Side-chain substitutions in a minibinder against FlgN

The starting design was an 81-residue minibinder that laid its second helix along the helices of its target, the flagellar protein FlgN from Nitrospinaceae. All structures and outcomes described here came from computation, and none from experiment.

Target sequence: MSDSFEQLDHLVEQKTVFYGQLIDILNEEWRHIGDNSLEKLETLLARKESLLITIQELNIKREQVVRDIAVTYGLDPENITLKDIIAIPGNRFKSRLQHFRRVLRSQIDTINRMNLANRKLVRQSARTVKDSIEYLVETGPQHTPYNTRGDVADAPLEGRMVRTSA

Starting binder sequence: MEELIKKFKENGSLFEYALRVLKRIKKINAEDLREAIFNLLTLRIFIEFLRFYKEAEKSGHHPHYHPHFKEFLEYFLRLPA

Computed backbone of the complex, before any changes:
Amino acid sequence: MSDSFEQLDHLVEQKTVFYGQLIDILNEEWRHIGDNSLEKLETLLARKESLLITIQELNIKREQVVRDIAVTYGLDPENITLKDIIAIPGNRFKSRLQHFRRVLRSQIDTINRMNLANRKLVRQSARTVKDSIEYLVETGPQHTPYNTRGDVADAPLEGRMVRTSA
Amino acid sequence: MEELIKKFKENGSLFEYALRVLKRIKKINAEDLREAIFNLLTLRIFIEFLRFYKEAEKSGHHPHYHPHFKEFLEYFLRLPA
């Protein structure tokens, strides 16, 4: 009883800590997408991936403990929730688990909002970069000239640009 | 999907990263985590796009990249053609 509930309490508490760290990373991600900081984004990607691996490993451990509790108390291990475990009579971690459940729900809402916002910002920033690359290609030294008639197209390519306006 | 997978194979390191991300997502039911993990791929693609842009800016020429990389970015980042 206390062994499995105590394990769950610890794992759920750890999850709130790591979700807080994930929220911090998502804030950094927003800022560095916005300012196109390539080196900071590379570092952040590695940090974010490592944290998400840790959270997944934690979830696997939590799922096993939850299954063990379900079997012990005659509950359905395929459909048991944290709410169901909190409702089990004699769970001395009930108040702590209720608290962590509330914190997790708030963190999940925040993470969902930030995931969407960061993805939208990447799309906006990538469009700006795409347009800038296309401008460089159209106005670059080897592009030009008059892509119209008048043979100026074969004019020297030594970093000069030729306009069709003649 | 098959056409996009073919284009991914031609950019080997990004293809391997995408496969890892997509395999992880299949095992996860929680939306918050699935979307956060999918955004690893989104961010990785954007980083490659920024790298190409900075090369172009530095050299004054558009850097050579795989012919389908632009289409790949537009698909995953949902940019207009």

At the beginning of that helix, binder D32, E35 and N39 made polar contacts with target Y19, N115 and R119. Farther along, binder L40, L43, F46, I47 and F49 met a largely nonpolar surface that included target I33, L41, L45, L52, V122 and V129. The binder's first helix reached target E49, and its tail lay beside target R123 to K130. Each variant was compared with the reference, meaning the best design up to that point. Substitutions always refer to the binder.

1. A30D placed a carboxylate in a binder loop where alanine had no steady contact with the target. The variant ranked lower. The aspartate formed a salt bridge with target K15 and a hydrogen bond to Y19, but binder D32 lost its backbone hydrogen bond to target N115, and binder E35 and I37 lost packing. The new bonds may have come at the expense of neighboring ones.

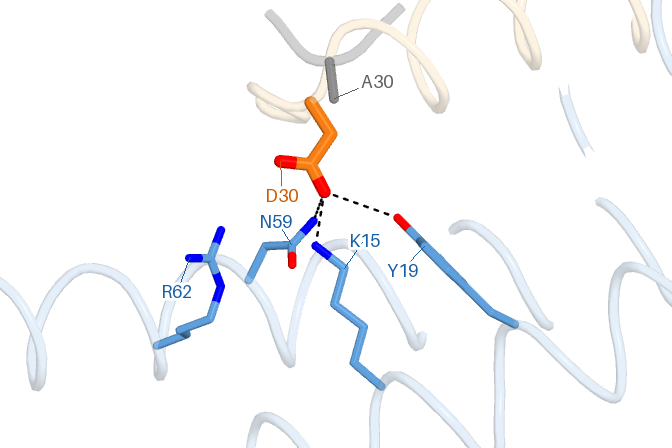
A30D beside target K15 and Y19, with the old side chain in gray, the new one in orange and target residues in blue. In every panel, a dashed line is a polar contact in that particular model; the text counts only contacts that most of the models share.

2. F46L replaced a phenylalanine in the middle of the second helix that touched target I33, L41, V122, S125 and A126. Predicted binding was improved, and this variant became the reference. Leucine kept all of those partners except L41. A smaller, more flexible nonpolar side chain may have fitted between them more comfortably, although the contacts alone did not explain the gain.

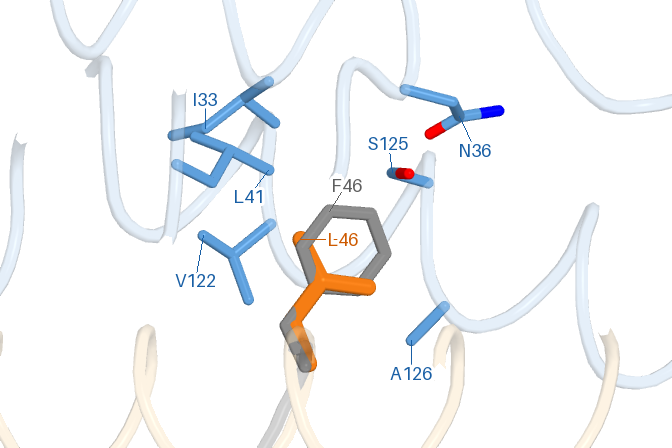
F46L among target I33, L41, V122, S125 and A126.

3. N39M exchanged an asparagine that hydrogen-bonded to the backbone of target N115 and to R119, while also resting against that arginine. Predicted affinity decreased sharply. Methionine lay against target N118, R119 and V122 but made neither hydrogen bond, and binder E35 lost its backbone bond to R119. Extra nonpolar contact was apparently a poor trade for an amide that satisfied polar groups on the target.

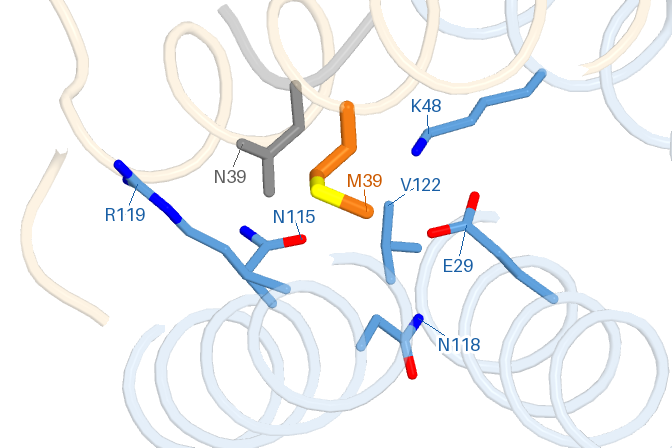
N39M with target N115, N118, R119 and V122.

4. R24K altered an arginine in the first helix. In the reference, it lay across target L52, I53 and Q56 and hydrogen-bonded to Q56 and the L52 backbone. The modelled interface deteriorated. Lysine retained the positive charge but found no stable partner, which suggested that the reach and multiple donors of the guanidinium group mattered more than charge.

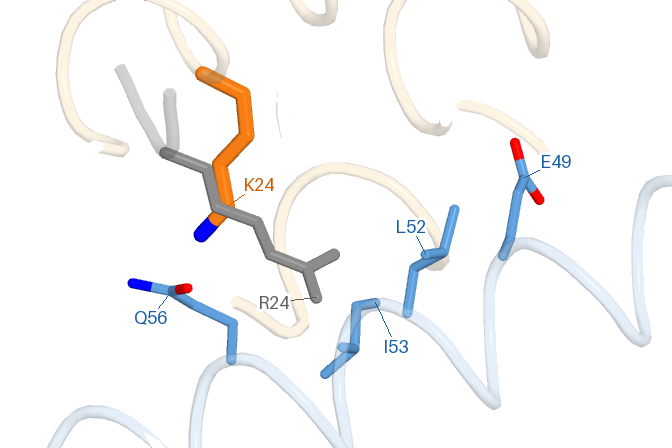
R24K near target L52, I53 and Q56.

5. L40S put a small polar residue in place of a leucine surrounded by target L45, K48, E49 and L52. This variant was predicted to bind much worse. Serine hydrogen-bonded to K48 and still touched E49, but it reached neither target leucine, and the binder shifted. One hydrogen bond probably could not compensate for the buried nonpolar surface given up.

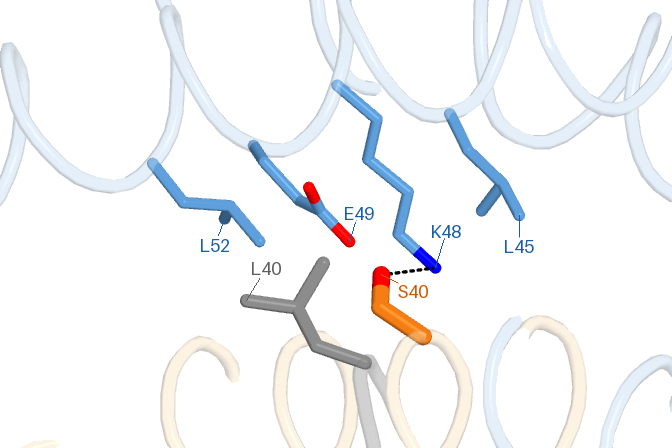
L40S with target L45, K48, E49 and L52.

6. A36S added a hydroxyl to an alanine that sat against target L52. Predicted binding was reduced. Serine kept that contact and gained a hydrogen bond to target N115, but the binder moved, and its Y17, R24 and D32 each lost a hydrogen bond to the target. Even one extra oxygen may have been enough to disturb the seating of the helix.

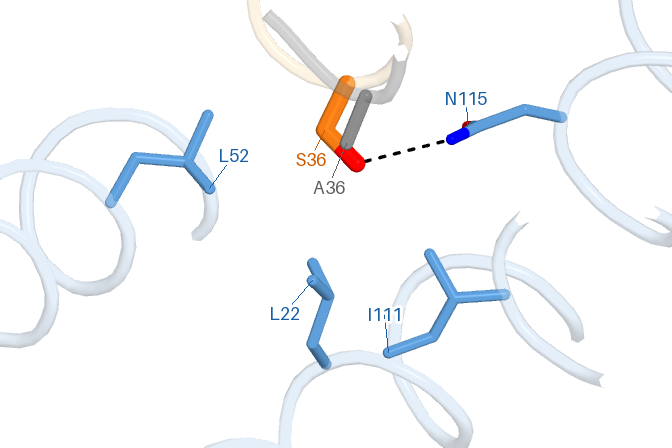
A36S with target L52, I111 and N115.

7. F38H changed the ring of a phenylalanine whose only partner was target R119. The variant ranked far lower. Histidine hardly reached the arginine, and binder E35 and N39 both lost hydrogen bonds to it. An aromatic face pairs well with an arginine side chain, so the phenylalanine may have held R119 in position for these polar neighbors.

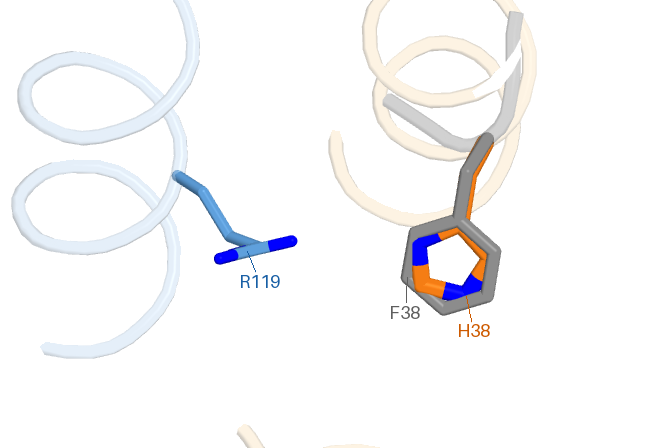
F38H beside target R119.

8. H66Q fell in a binder loop, at a histidine with no lasting target contact. Predicted affinity increased, and the new reference carried F46L+H66Q. Glutamine made no lasting contact either. An effect on the loop's conformation was possible, but the interface contacts offered no explanation.

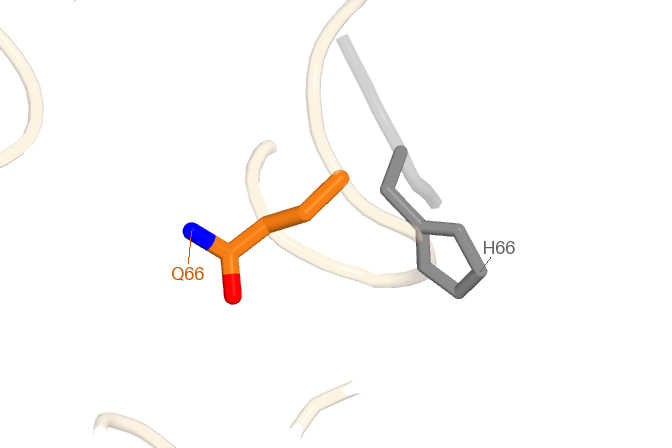
H66Q, with no target residue close enough to be drawn.

9. L50I substituted an isomer for a leucine that touched target N36 and V129. The modelled interface deteriorated markedly. Isoleucine stayed against N36 but traded V129 for L38, and the binder settled in a different position. Since size and hydrophobicity were conserved, the likely cause was shape: isoleucine branches closer to the backbone and may have been unable to span the same two residues.

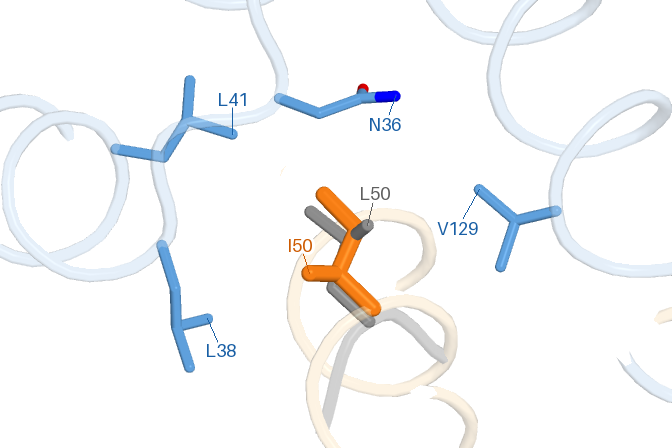
L50I with target N36, L38 and V129.

10. P63K replaced a loop proline that rested on target I133. The design was predicted to bind worse. Lysine made no consistent contact with the target, and the binding position changed. Proline had offered a compact nonpolar surface and a constrained backbone, and losing either could have loosened this end of the interface.

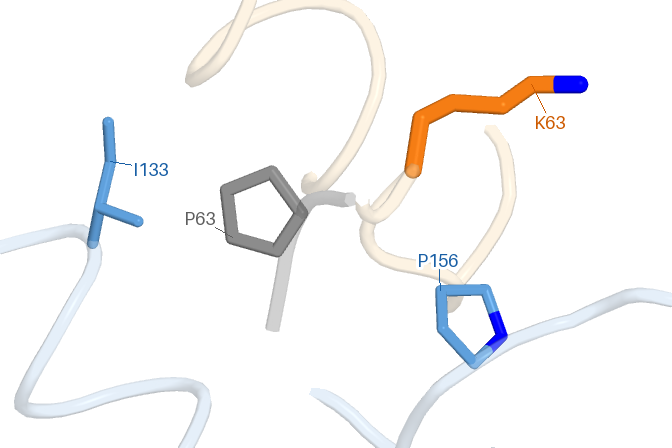
P63K near target I133 and P156.

11. I47L moved the branch point of an isoleucine that fitted among target L38, L41, E42 and L45. Predicted binding was greatly reduced. Leucine touched only L41 and E42, and as the binder shifted, its L40, L46 and F49 each lost a target partner. This site seemed to suit the particular shape of isoleucine, with consequences for packing along much of the helix.

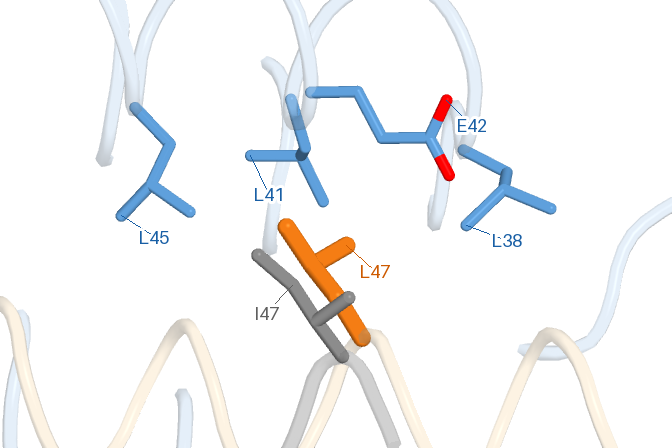
I47L among target L38, L41, E42 and L45.

12. Y53F removed the hydroxyl from a tyrosine lying against target S132, I133 and L136. The variant ranked below the reference. Phenylalanine kept S132 and I133 but touched V129 instead of L136. The tyrosine had shown no hydrogen bond to the target, so its advantage may have lain in its extra length or in how it positioned the ring.

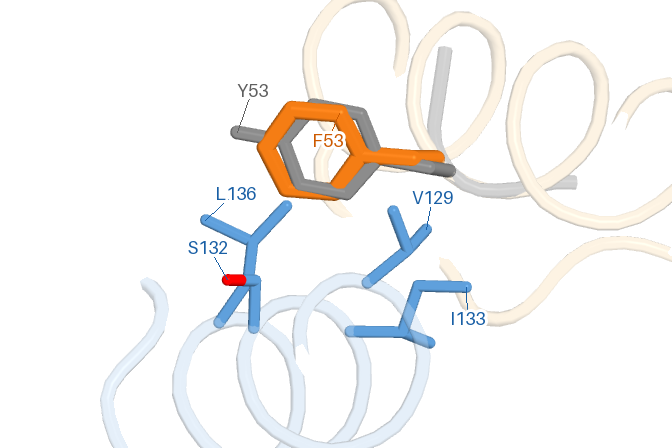
Y53F with target V129, S132, I133 and L136.

13. F49V shortened a side chain that covered target A126, V129, K130 and I133. Predicted affinity decreased. Valine retained only V129. It was presumably too small to cover two turns of the target helix as the ring had done, and it is also generally less favorable within a helix.

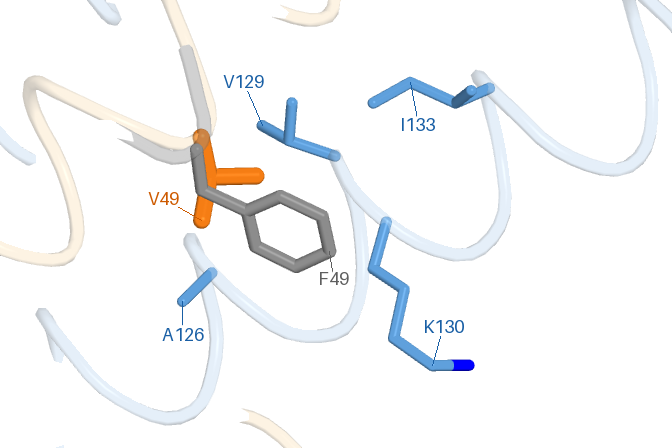
F49V with target A126, V129, K130 and I133.

14. E35Q neutralized a glutamate that touched target N115 and engaged R119 through both a salt bridge and a backbone hydrogen bond. The modelled interface deteriorated. Glutamine preserved the N115 contact and the backbone bond, but the salt bridge became an ordinary hydrogen bond and the binder moved. With side-chain size nearly constant, the missing charge was the likeliest cause.

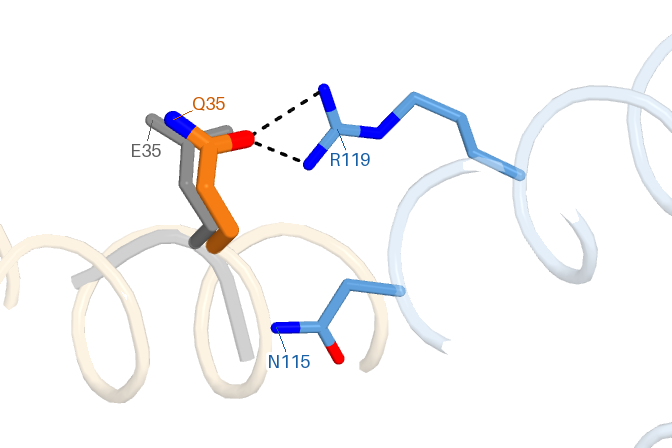
E35Q beside target N115 and R119.

15. E35S tested a short hydroxyl side chain in place of the same glutamate, the salt-bridge partner of target R119. This variant also ranked lower. Serine touched target N115 and hydrogen-bonded to R119, without the salt bridge or the backbone bond. Two neutral residues of different lengths had now fallen short, supporting a preference for negative charge opposite this arginine.

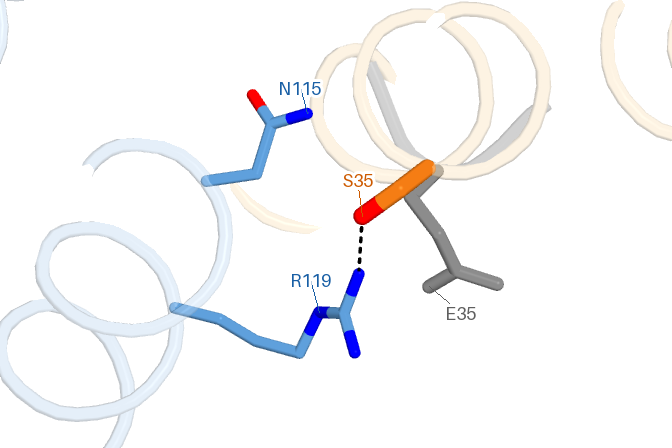
E35S beside target N115 and R119.

16. I47H introduced an imidazole ring where isoleucine contacted target L38, L41, E42 and L45. Predicted affinity decreased steeply. The model gave no reliable placement for the binder, so no new contacts could be assigned. A flat, polar ring was probably a poor match for three leucines, although the result with I47L suggested that shape counted here as well as polarity.

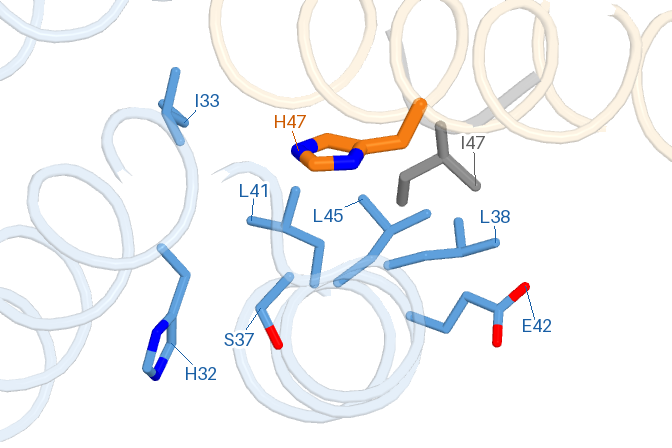
I47H superimposed on the reference pose, with target L38, L41, E42 and L45.

17. L50H brought histidine to the position where leucine bridged target N36 and V129. The variant was predicted to bind far worse. Histidine touched only target L38, the binder was displaced, and its L40 and L46 lost contact with target L52 and I33, respectively. Both substitutions at position 50 had exchanged V129 for L38, suggesting that leucine's reach toward V129 helped keep the helix aligned.

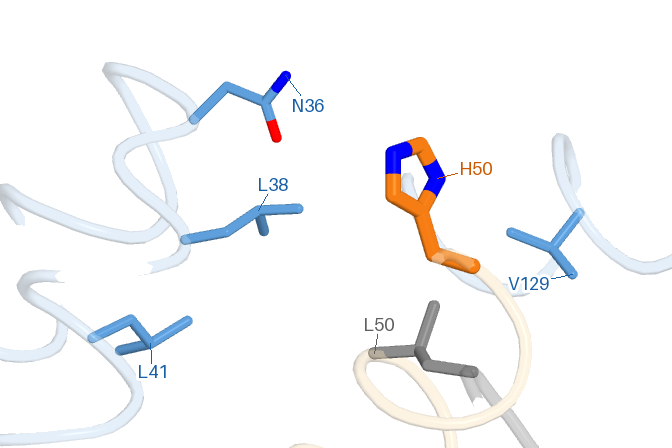
L50H with target N36, L38 and V129.

18. I37W enlarged an isoleucine whose sole partner was target L52. Predicted binding was reduced. Tryptophan spread over target E49, L52 and I53, while binder I28 lost its contact with target Q56. The bulky ring may have crowded the nearby binder loop, and touching more of the target brought no net benefit.

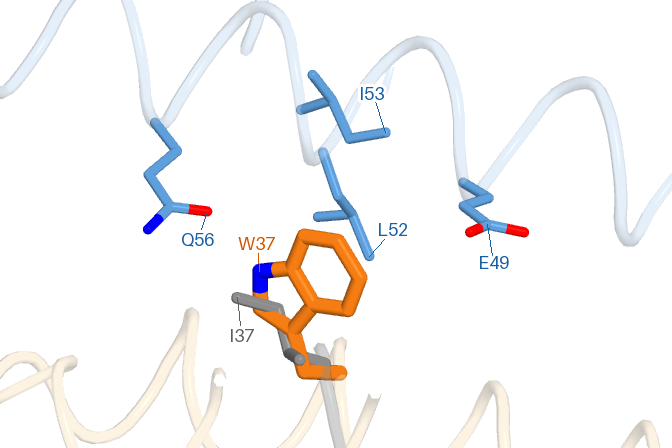
I37W with target E49, L52, I53 and Q56.

The best design overall carried F46L+H66Q, the only substitutions retained. It ranked far higher than the starting design, and its interface was modelled with confidence.

Final binder sequence: MEELIKKFKENGSLFEYALRVLKRIKKINAEDLREAIFNLLTLRILIEFLRFYKEAEKSGHHPHYQPHFKEFLEYFLRLPA

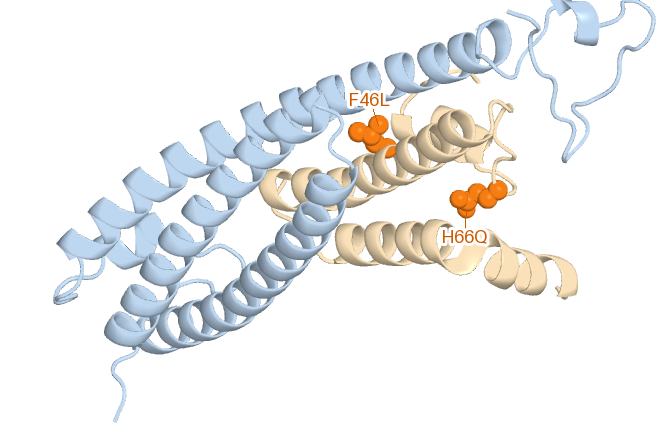
The final complex, with the target in pale blue, the binder in pale orange and the side chains changed by F46L+H66Q as orange spheres.

Against this target, the predictions favored a helix with closely fitted nonpolar side chains. Binder L40 covered target L45 and L52, binder I47 sat among target L38, L41 and L45, and binder L50 spanned target N36 and V129. Polar replacements were very costly at all three positions, as were the isomers tried at 47 and 50. Leucine was preferred to phenylalanine at binder position 46, whereas the rings of binder F49 and Y53 suited the target helix from A126 to L136.

The predictions also favored three complementary binder residues around target R119: a carboxylate at 35, an aromatic ring at 38 and a hydrogen-bonding amide at 39. Elsewhere on the binder, they preferred arginine at 24, alanine at 30 and 36, isoleucine at 37, proline at 63 and, for no evident interface reason, glutamine at 66. The changes to avoid were those that shrank a well-packed side chain such as binder L40 or F49, weakened the group around target R119, or added a polar bond or extra bulk at the expense of existing contacts.